Researcher: The target is a Bacillaceae protein containing an N-acetyltransferase domain, and the starting design is a 64-residue minibinder.

Target: MNLIKRSSLKEMNPSQLELVLAWRNQFFVRSVMYQDEEITFEQHHKWFAGIQADHTKQVKVFYFDDQPMGVVQISLDEQNKRAEWGFYIGEPQAPRGIGKLMGYLAIEYIFQQLSVRKLCAEVLSINAKSVHYHKKLGFQVEGNLKGHILKENQSVDVILMSLFPKDWNEKRVDILKQIEGRII

Starting binder: MAGLTKEERRALKKRLRELMRIYWRLWKASPPGSDASKRYWAYFMRPVDRLAALLDSSDDDDEY

Structure prediction before any mutation:
């Protein structure tokens, strides 16, 4: 069975609150977020309740072989037909490189189901892995917010990246071939 | 390609991420604004910059 058929994106279930919290608090996840302190369950529950109360926000769980692997969060600006996304692979035992499969599914959903003309990402400059990941998916850098985040007494830049449906339609063919050529 | 094999690049990336974890923890443990805090942040930024450069010079896409 090909990798796409072995994978899915589904709405986050309330029963997954503790799992997703544990993922979000891992060092390599939280250290590259705007908020890098450990999140309490109360904060996490309020965040989830806010998502459920706001039709412009969605949070999906990525599954591979029916096992939860990661999170995709989507924020919509309906007036401008624009989305912003954030994501991470949380499962420590996730197959290497599974994030490309997650990114493919999520971008397909965003452009095909949500009527989006522009997909945006904000990536902390210290998150070299995410910058590289976005470039491999066809995102382009469109700006740099200098010193945008203050972590104690240290400033951190935020890199603005974007993807348009036309460029994705070309890039997705190559990415699908890469996915179909993989063995997991 | 810096003359590193795929296996050597993976090992280097792993080492750089571990250094990032070590210096981040030392930075967080240091009093804010102290000389130690500034020093550990500088130490943290070295593997950050090296990882970025390594990724920019590579077609390897199995980071995520």
């Amino acid at each position: 069975m090909n990798l796409i058929k072995r994978s899915s994106l589904k709405e986050m279930n309330p029963s997954q609150l503790e799992l997703v919290l544990a993922w979000r608090n891992q060092f390599f996840v939280r250290s590259v977020m705007y908020q890098d302190e450990e999140i309490t369950f109360e904060q996490h529950h309020k965040w989830f309740a806010g998502i459920q109360a706001d039709h412009t926000k969605q949070v999906k769980v990525f599954y591979f072989d029916d096992q939860p692997m990661g999170v995709v969060q989507i924020s919509l600006d309906e007036q401008n037909k624009r989305a912003e996304w954030g994501f991470y692979i949380g499962e420590p035992q996730a197959p290497r490189g599974i994030g490309k499969l997650m990114g493919y599914l999520a971008i397909e959903y965003i452009f095909q189901q949500l009527s989006v003309r522009k997909l945006c990402a904000e990536v902390l400059s210290i998150n070299a892995k995410s910058v590289h990941y976005h470039k491999k998916l066809g995102f382009q850098v469109e700006g740099n917010l200098k010193g945008h985040i203050l972590k104690e007494n240290q400033s951190v830049d935020v890199i603005l990246m974007s993807l348009f449906p036309k460029d994705w339609n070309e890039k997705r063919v190559d990415i699908l071939k890469q996915i179909e050529g993989r063995i997991i | 390609m810096a003359g590193l094999t795929k296996e050597e690049r993976r090992a280097l990336k792993k080492r750089l991420r571990e250094l990032m974890r070590i210096y981040w923890r030392l930075w967080k443990a240091s009093p804010p604004g102290s000389d130690a805090s500034k020093r550990y942040w500088a130490y943290f930024m070295r593997p950050v910059d090296r990882l970025a450069a390594l990724l920019d010079s590579s077609d390897d896409d199995d980071e995520y």

What is the site like?

Modeller: The binder's two helices meet target F27, F28, I126 and A128, along with charged neighbours such as D36, K129 and E152. Its acidic tail lies near target R96, K100 and K136. All structures and changes in binding here are computed, not measured. Each round is compared with the reference, the best design so far.

Researcher: What does M20->H do? In the first helix, M20 only grazes target F27 and I126.

Modeller: It is predicted to be very damaging. No reliable pose emerges, so contacts cannot explain it, though a polar ring may suit these greasy surroundings poorly.

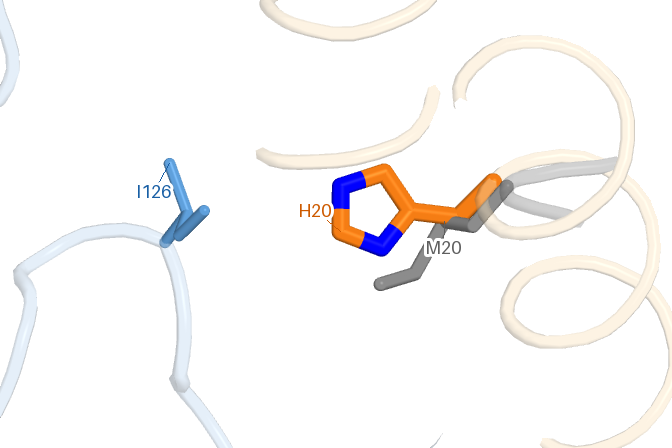
M20->H overlaid on the earlier pose near target I126, with the old side chain gray, the new one orange and target residues blue. In every panel, a dashed line is a polar contact in that particular model; a bond that most other predictions lack is treated as absent in the text.

Researcher: Next is W24->M. This first-helix tryptophan rests against target F27, S31, D36 and K151.

Modeller: Predicted affinity decreases. Methionine keeps only F27, suggesting that a broad ring is needed to span this patch.

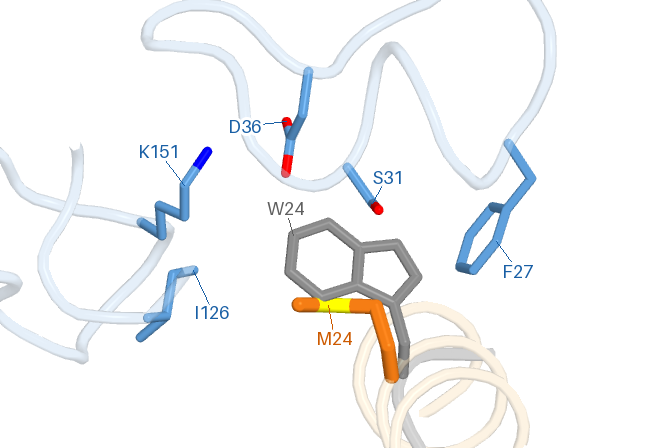
W24->M with target F27, S31, D36 and K151.

Researcher: And F44->M with D61->E? F44, in the second helix, touches target I126, while D61, in the tail, forms salt bridges with target K100 and R182.

Modeller: The pair is predicted to bind much more weakly. M44 has no stable contact, and E61 touches R182 but loses both bridges. Either loss could be responsible.

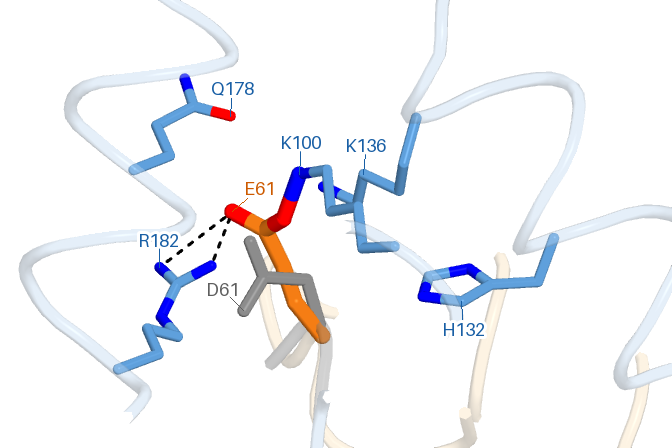
D61->E with target K100 and R182.

Researcher: R17 lies against target F28 from the first helix. How does R17->E fare?

Modeller: It is predicted to bind more tightly and becomes the reference. Glutamate keeps F28 and adds a salt bridge to target K129, while binder L55 also gains contact with K129. An acid probably suits that lysine's neighbourhood better than another positive charge.

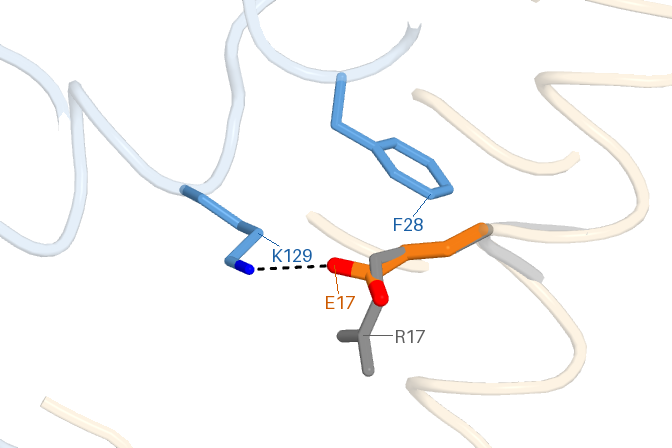
R17->E with target F28 and K129.

Researcher: What about R10->Y with W24->D? R10, early in the first helix, touches the like-charged target R96; W24 now covers target F27, S31 and D36.

Modeller: That is far inferior by the score. Y10 still touches R96, but D24 retains only F27 and puts negative charge near D36. Losing the ring again is a plausible cause, though the tyrosine's effect is not separated.

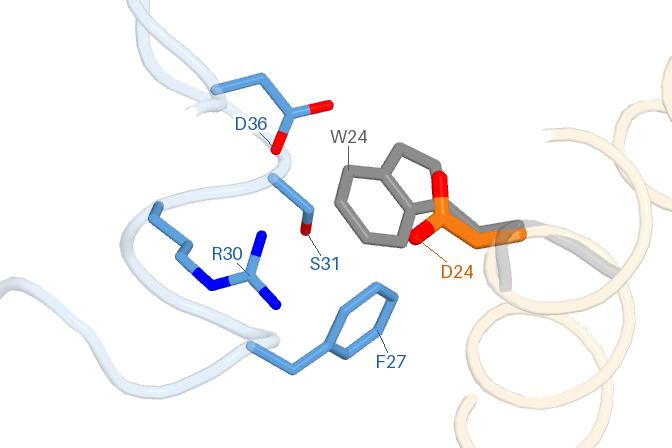
W24->D with target F27, R30, S31 and D36.

Researcher: In the second helix, A52 just brushes target A128. What comes of A52->L?

Modeller: The design is predicted to bind more weakly. Leucine does pack against A128, so the contacts leave this unexplained; the space may be too tight.

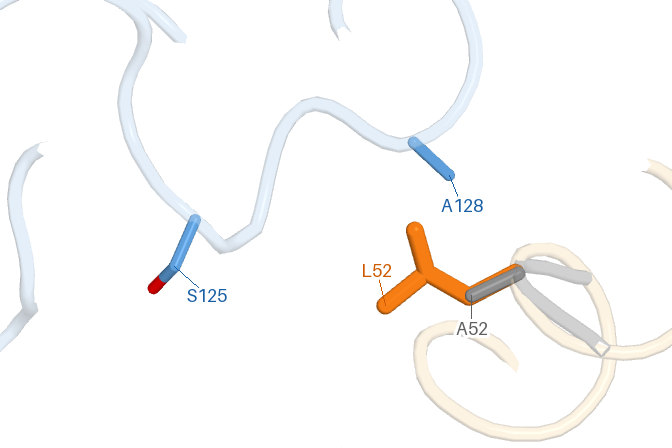
A52->L with target S125 and A128.

Researcher: Then W41->Q, where the second-helix tryptophan sits against target Q154 and V156?

Modeller: Predicted affinity decreases sharply. Glutamine hydrogen-bonds to target N153 and the backbone of K151, but V156 is lost, as is binder F44's contact with target I126. The new polar bonds apparently cannot replace that hydrophobic packing.

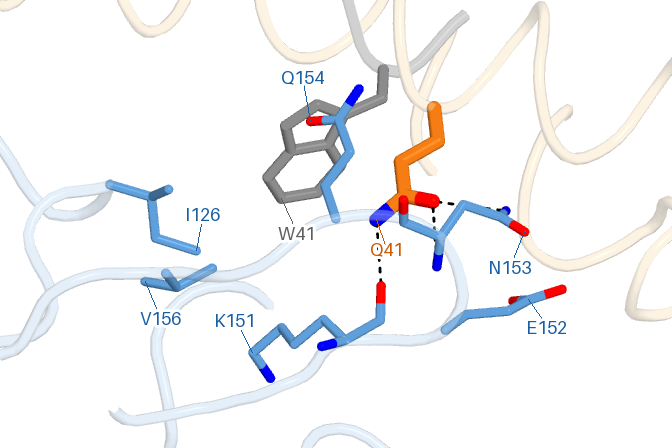
W41->Q with target K151, N153, Q154 and V156.

Researcher: K28, late in the first helix, forms salt bridges with target D36 and E152. How about K28->A?

Modeller: It is predicted to be damaging. Alanine scarcely reaches E152 and bridges neither acid, so this patch likely favors a long, positive side chain.

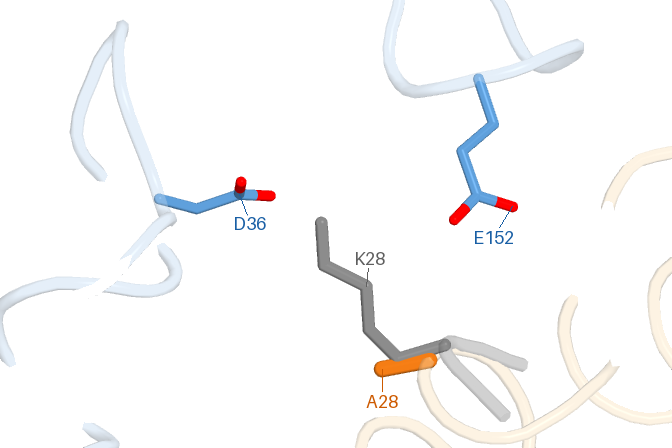
K28->A with target D36 and E152.

Researcher: Consider L55->T with D60->R. Near the second helix's end, L55 contacts target A128, K129 and H132; tail residue D60 grazes target K136.

Modeller: Together they are predicted to bind far more weakly. T55 keeps only H132, binder L51 loses target A128, and R60 merely skims target H132 and R182. Reduced packing and added positive charge in a basic region could both contribute.

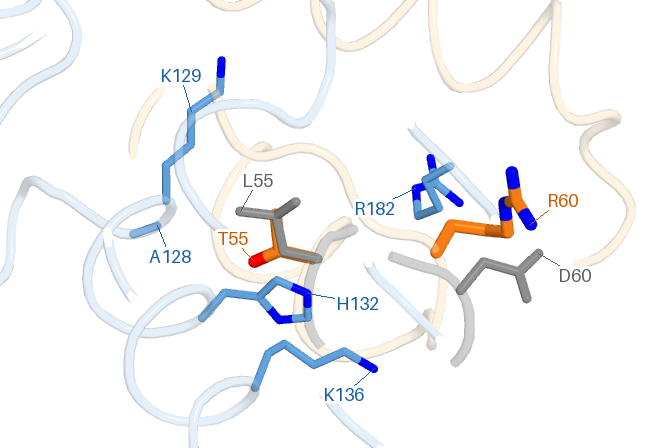
L55->T and D60->R with target A128, K129, H132, K136 and R182.

Researcher: What of S30->D with L55->M? Loop residue S30 has no lasting target contact, and L55 has those same three partners.

Modeller: This pair is inferior by the score. D30 stays out of contact, and M55 holds only target H132. Leucine's shape may matter as well as its greasiness, though D30 could share the blame.

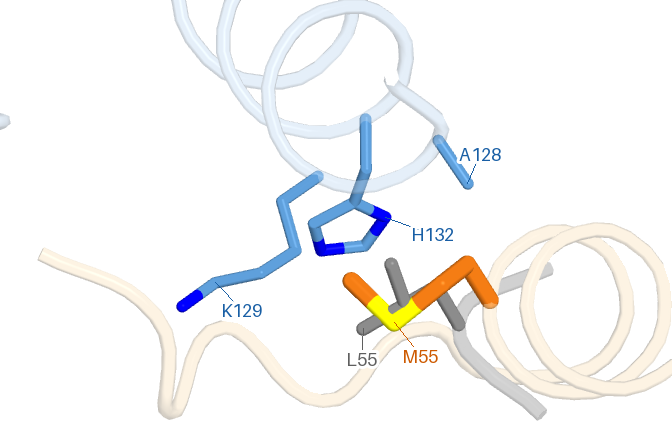
L55->M with target A128, K129 and H132.

Researcher: Next come R21->E and E63->W. R21 touches target F27 from the first helix, and tail residue E63 forms a salt bridge with target R96.

Modeller: Predicted affinity increases, and both substitutions join E17 in the reference. E21 keeps F27, while W63 settles against target K100, Y133, K136, L137 and I175. Burying a large ring among hydrophobic groups and lysine stems is a likely benefit, but E21 may also help.

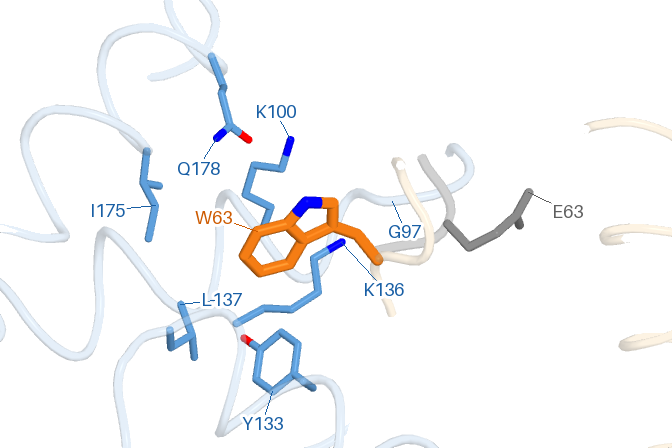
E63->W with target K100, Y133, K136, L137 and I175.

Researcher: And W27->M? This first-helix ring lies against target K151 and E152.

Modeller: It is predicted to bind more weakly. Methionine keeps only E152, which binder P32 stops touching. Although binder K28 gains a bridge to E152, the ring's wider coverage seems to matter more.

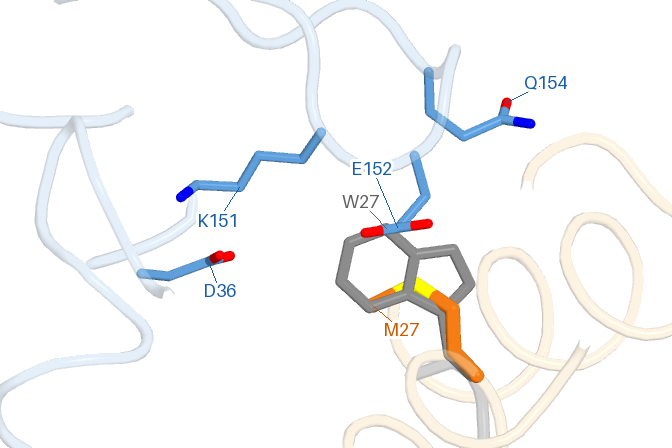
W27->M with target K151 and E152.

Researcher: What happens with L55->D alone, where leucine covers target A128, K129 and H132?

Modeller: Predicted affinity decreases greatly. Aspartate makes no persistent contact, and binder L51 loses A128 and K129 too. Despite the lysine nearby, this position appears to need nonpolar packing.

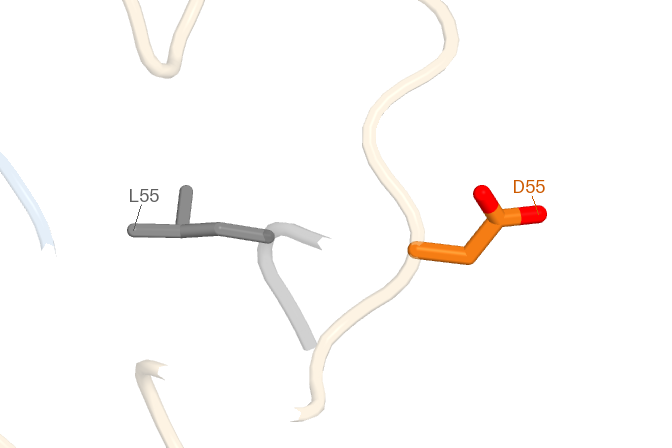
L55->D, with the old binder overlaid on the new pose and no target residue close enough to draw.

Researcher: How do R25->N and D56->E fare? First-helix R25 sits near the like-charged target R30, and second-helix D56 has no regular partner.

Modeller: They are predicted to be tolerated, with little change, so the reference stands. N25 removes the charge clash and E56 bridges to target K135, but binder Y64 loses a hydrogen bond to target I89. Gains and losses may cancel.

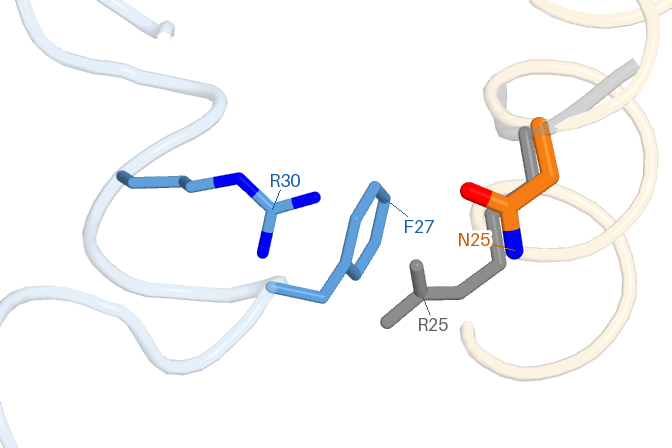
R25->N with target F27 and R30.

Researcher: Now A52->L with W63->E. A52 brushes target A128, and W63 fills the pocket around target Y133, L137 and I175.

Modeller: The combination is predicted to be damaging. L52 packs against A128, while E63 leaves the pocket to touch target R96 and bridge to target K129. That fits a useful role for tryptophan, but A52->L was unfavorable alone, so it does not establish one.

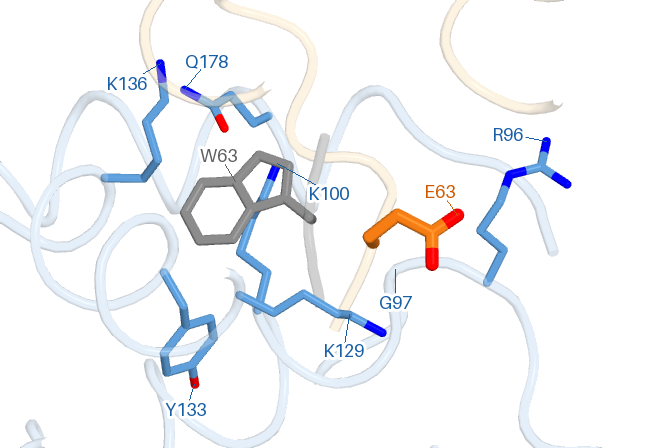
W63->E with target R96, K100, K129, Y133 and K136.

Researcher: L16, in the first helix, makes no consistent target contact. What does L16->I do?

Modeller: Predicted affinity is essentially unchanged, and the reference stays. Some tail contacts shift, but isoleucine also remains off the interface, which probably makes this conservative swap harmless.

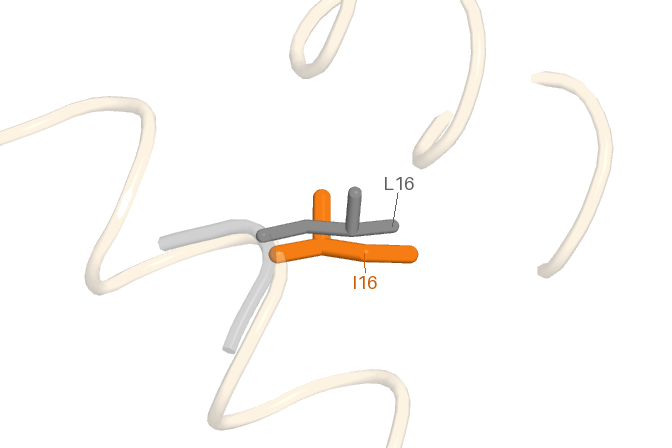
L16->I, with no target residue close enough to draw.

Researcher: And D56->E by itself, again replacing an aspartate with no regular partner?

Modeller: It is about level by the score and is not kept. The bridge to target K135 does not recur, suggesting that it is an unreliable contact.

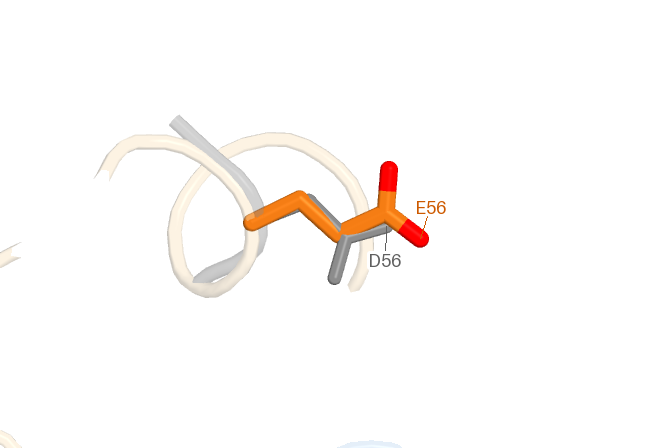
D56->E, with no target residue close enough to draw.

Researcher: Which design is best overall?

Modeller: The one carrying R17->E, R21->E and E63->W. It is predicted to bind much more tightly than the start, with a confidently modelled interface.

Final binder: MAGLTKEERRALKKRLEELMEIYWRLWKASPPGSDASKRYWAYFMRPVDRLAALLDSSDDDDWY

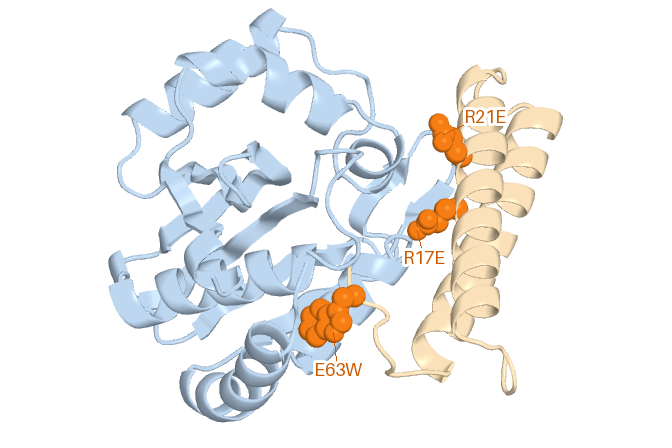
The final complex, with the target pale blue, the binder pale orange and side chains that differ from the start as orange spheres.

Researcher: So what does this target want from a binder?

Modeller: The predictions favor broad aromatic rings: binder W24 over target F27 and S31, W27 against K151 and E152, and W41 against Q154 and V156. They favor leucine at binder position 55, beside target A128, K129 and H132, and keeping M20 and the small A52. Binder W63 in the target's Y133 pocket and F44 on its I126 also look useful, though neither is tested alone. The tail's Y64 adds packing and backbone hydrogen bonds, but is never varied.

Charges are favored where they meet an opposite partner, as binder E17 does at target K129 and binder K28 at target D36. Binder positions 16 and 56 accept conservative swaps. The predictions argue against shrinking the tryptophans, adding bulk at 52, or trading hydrophobic packing for polar groups, even when those form new hydrogen bonds.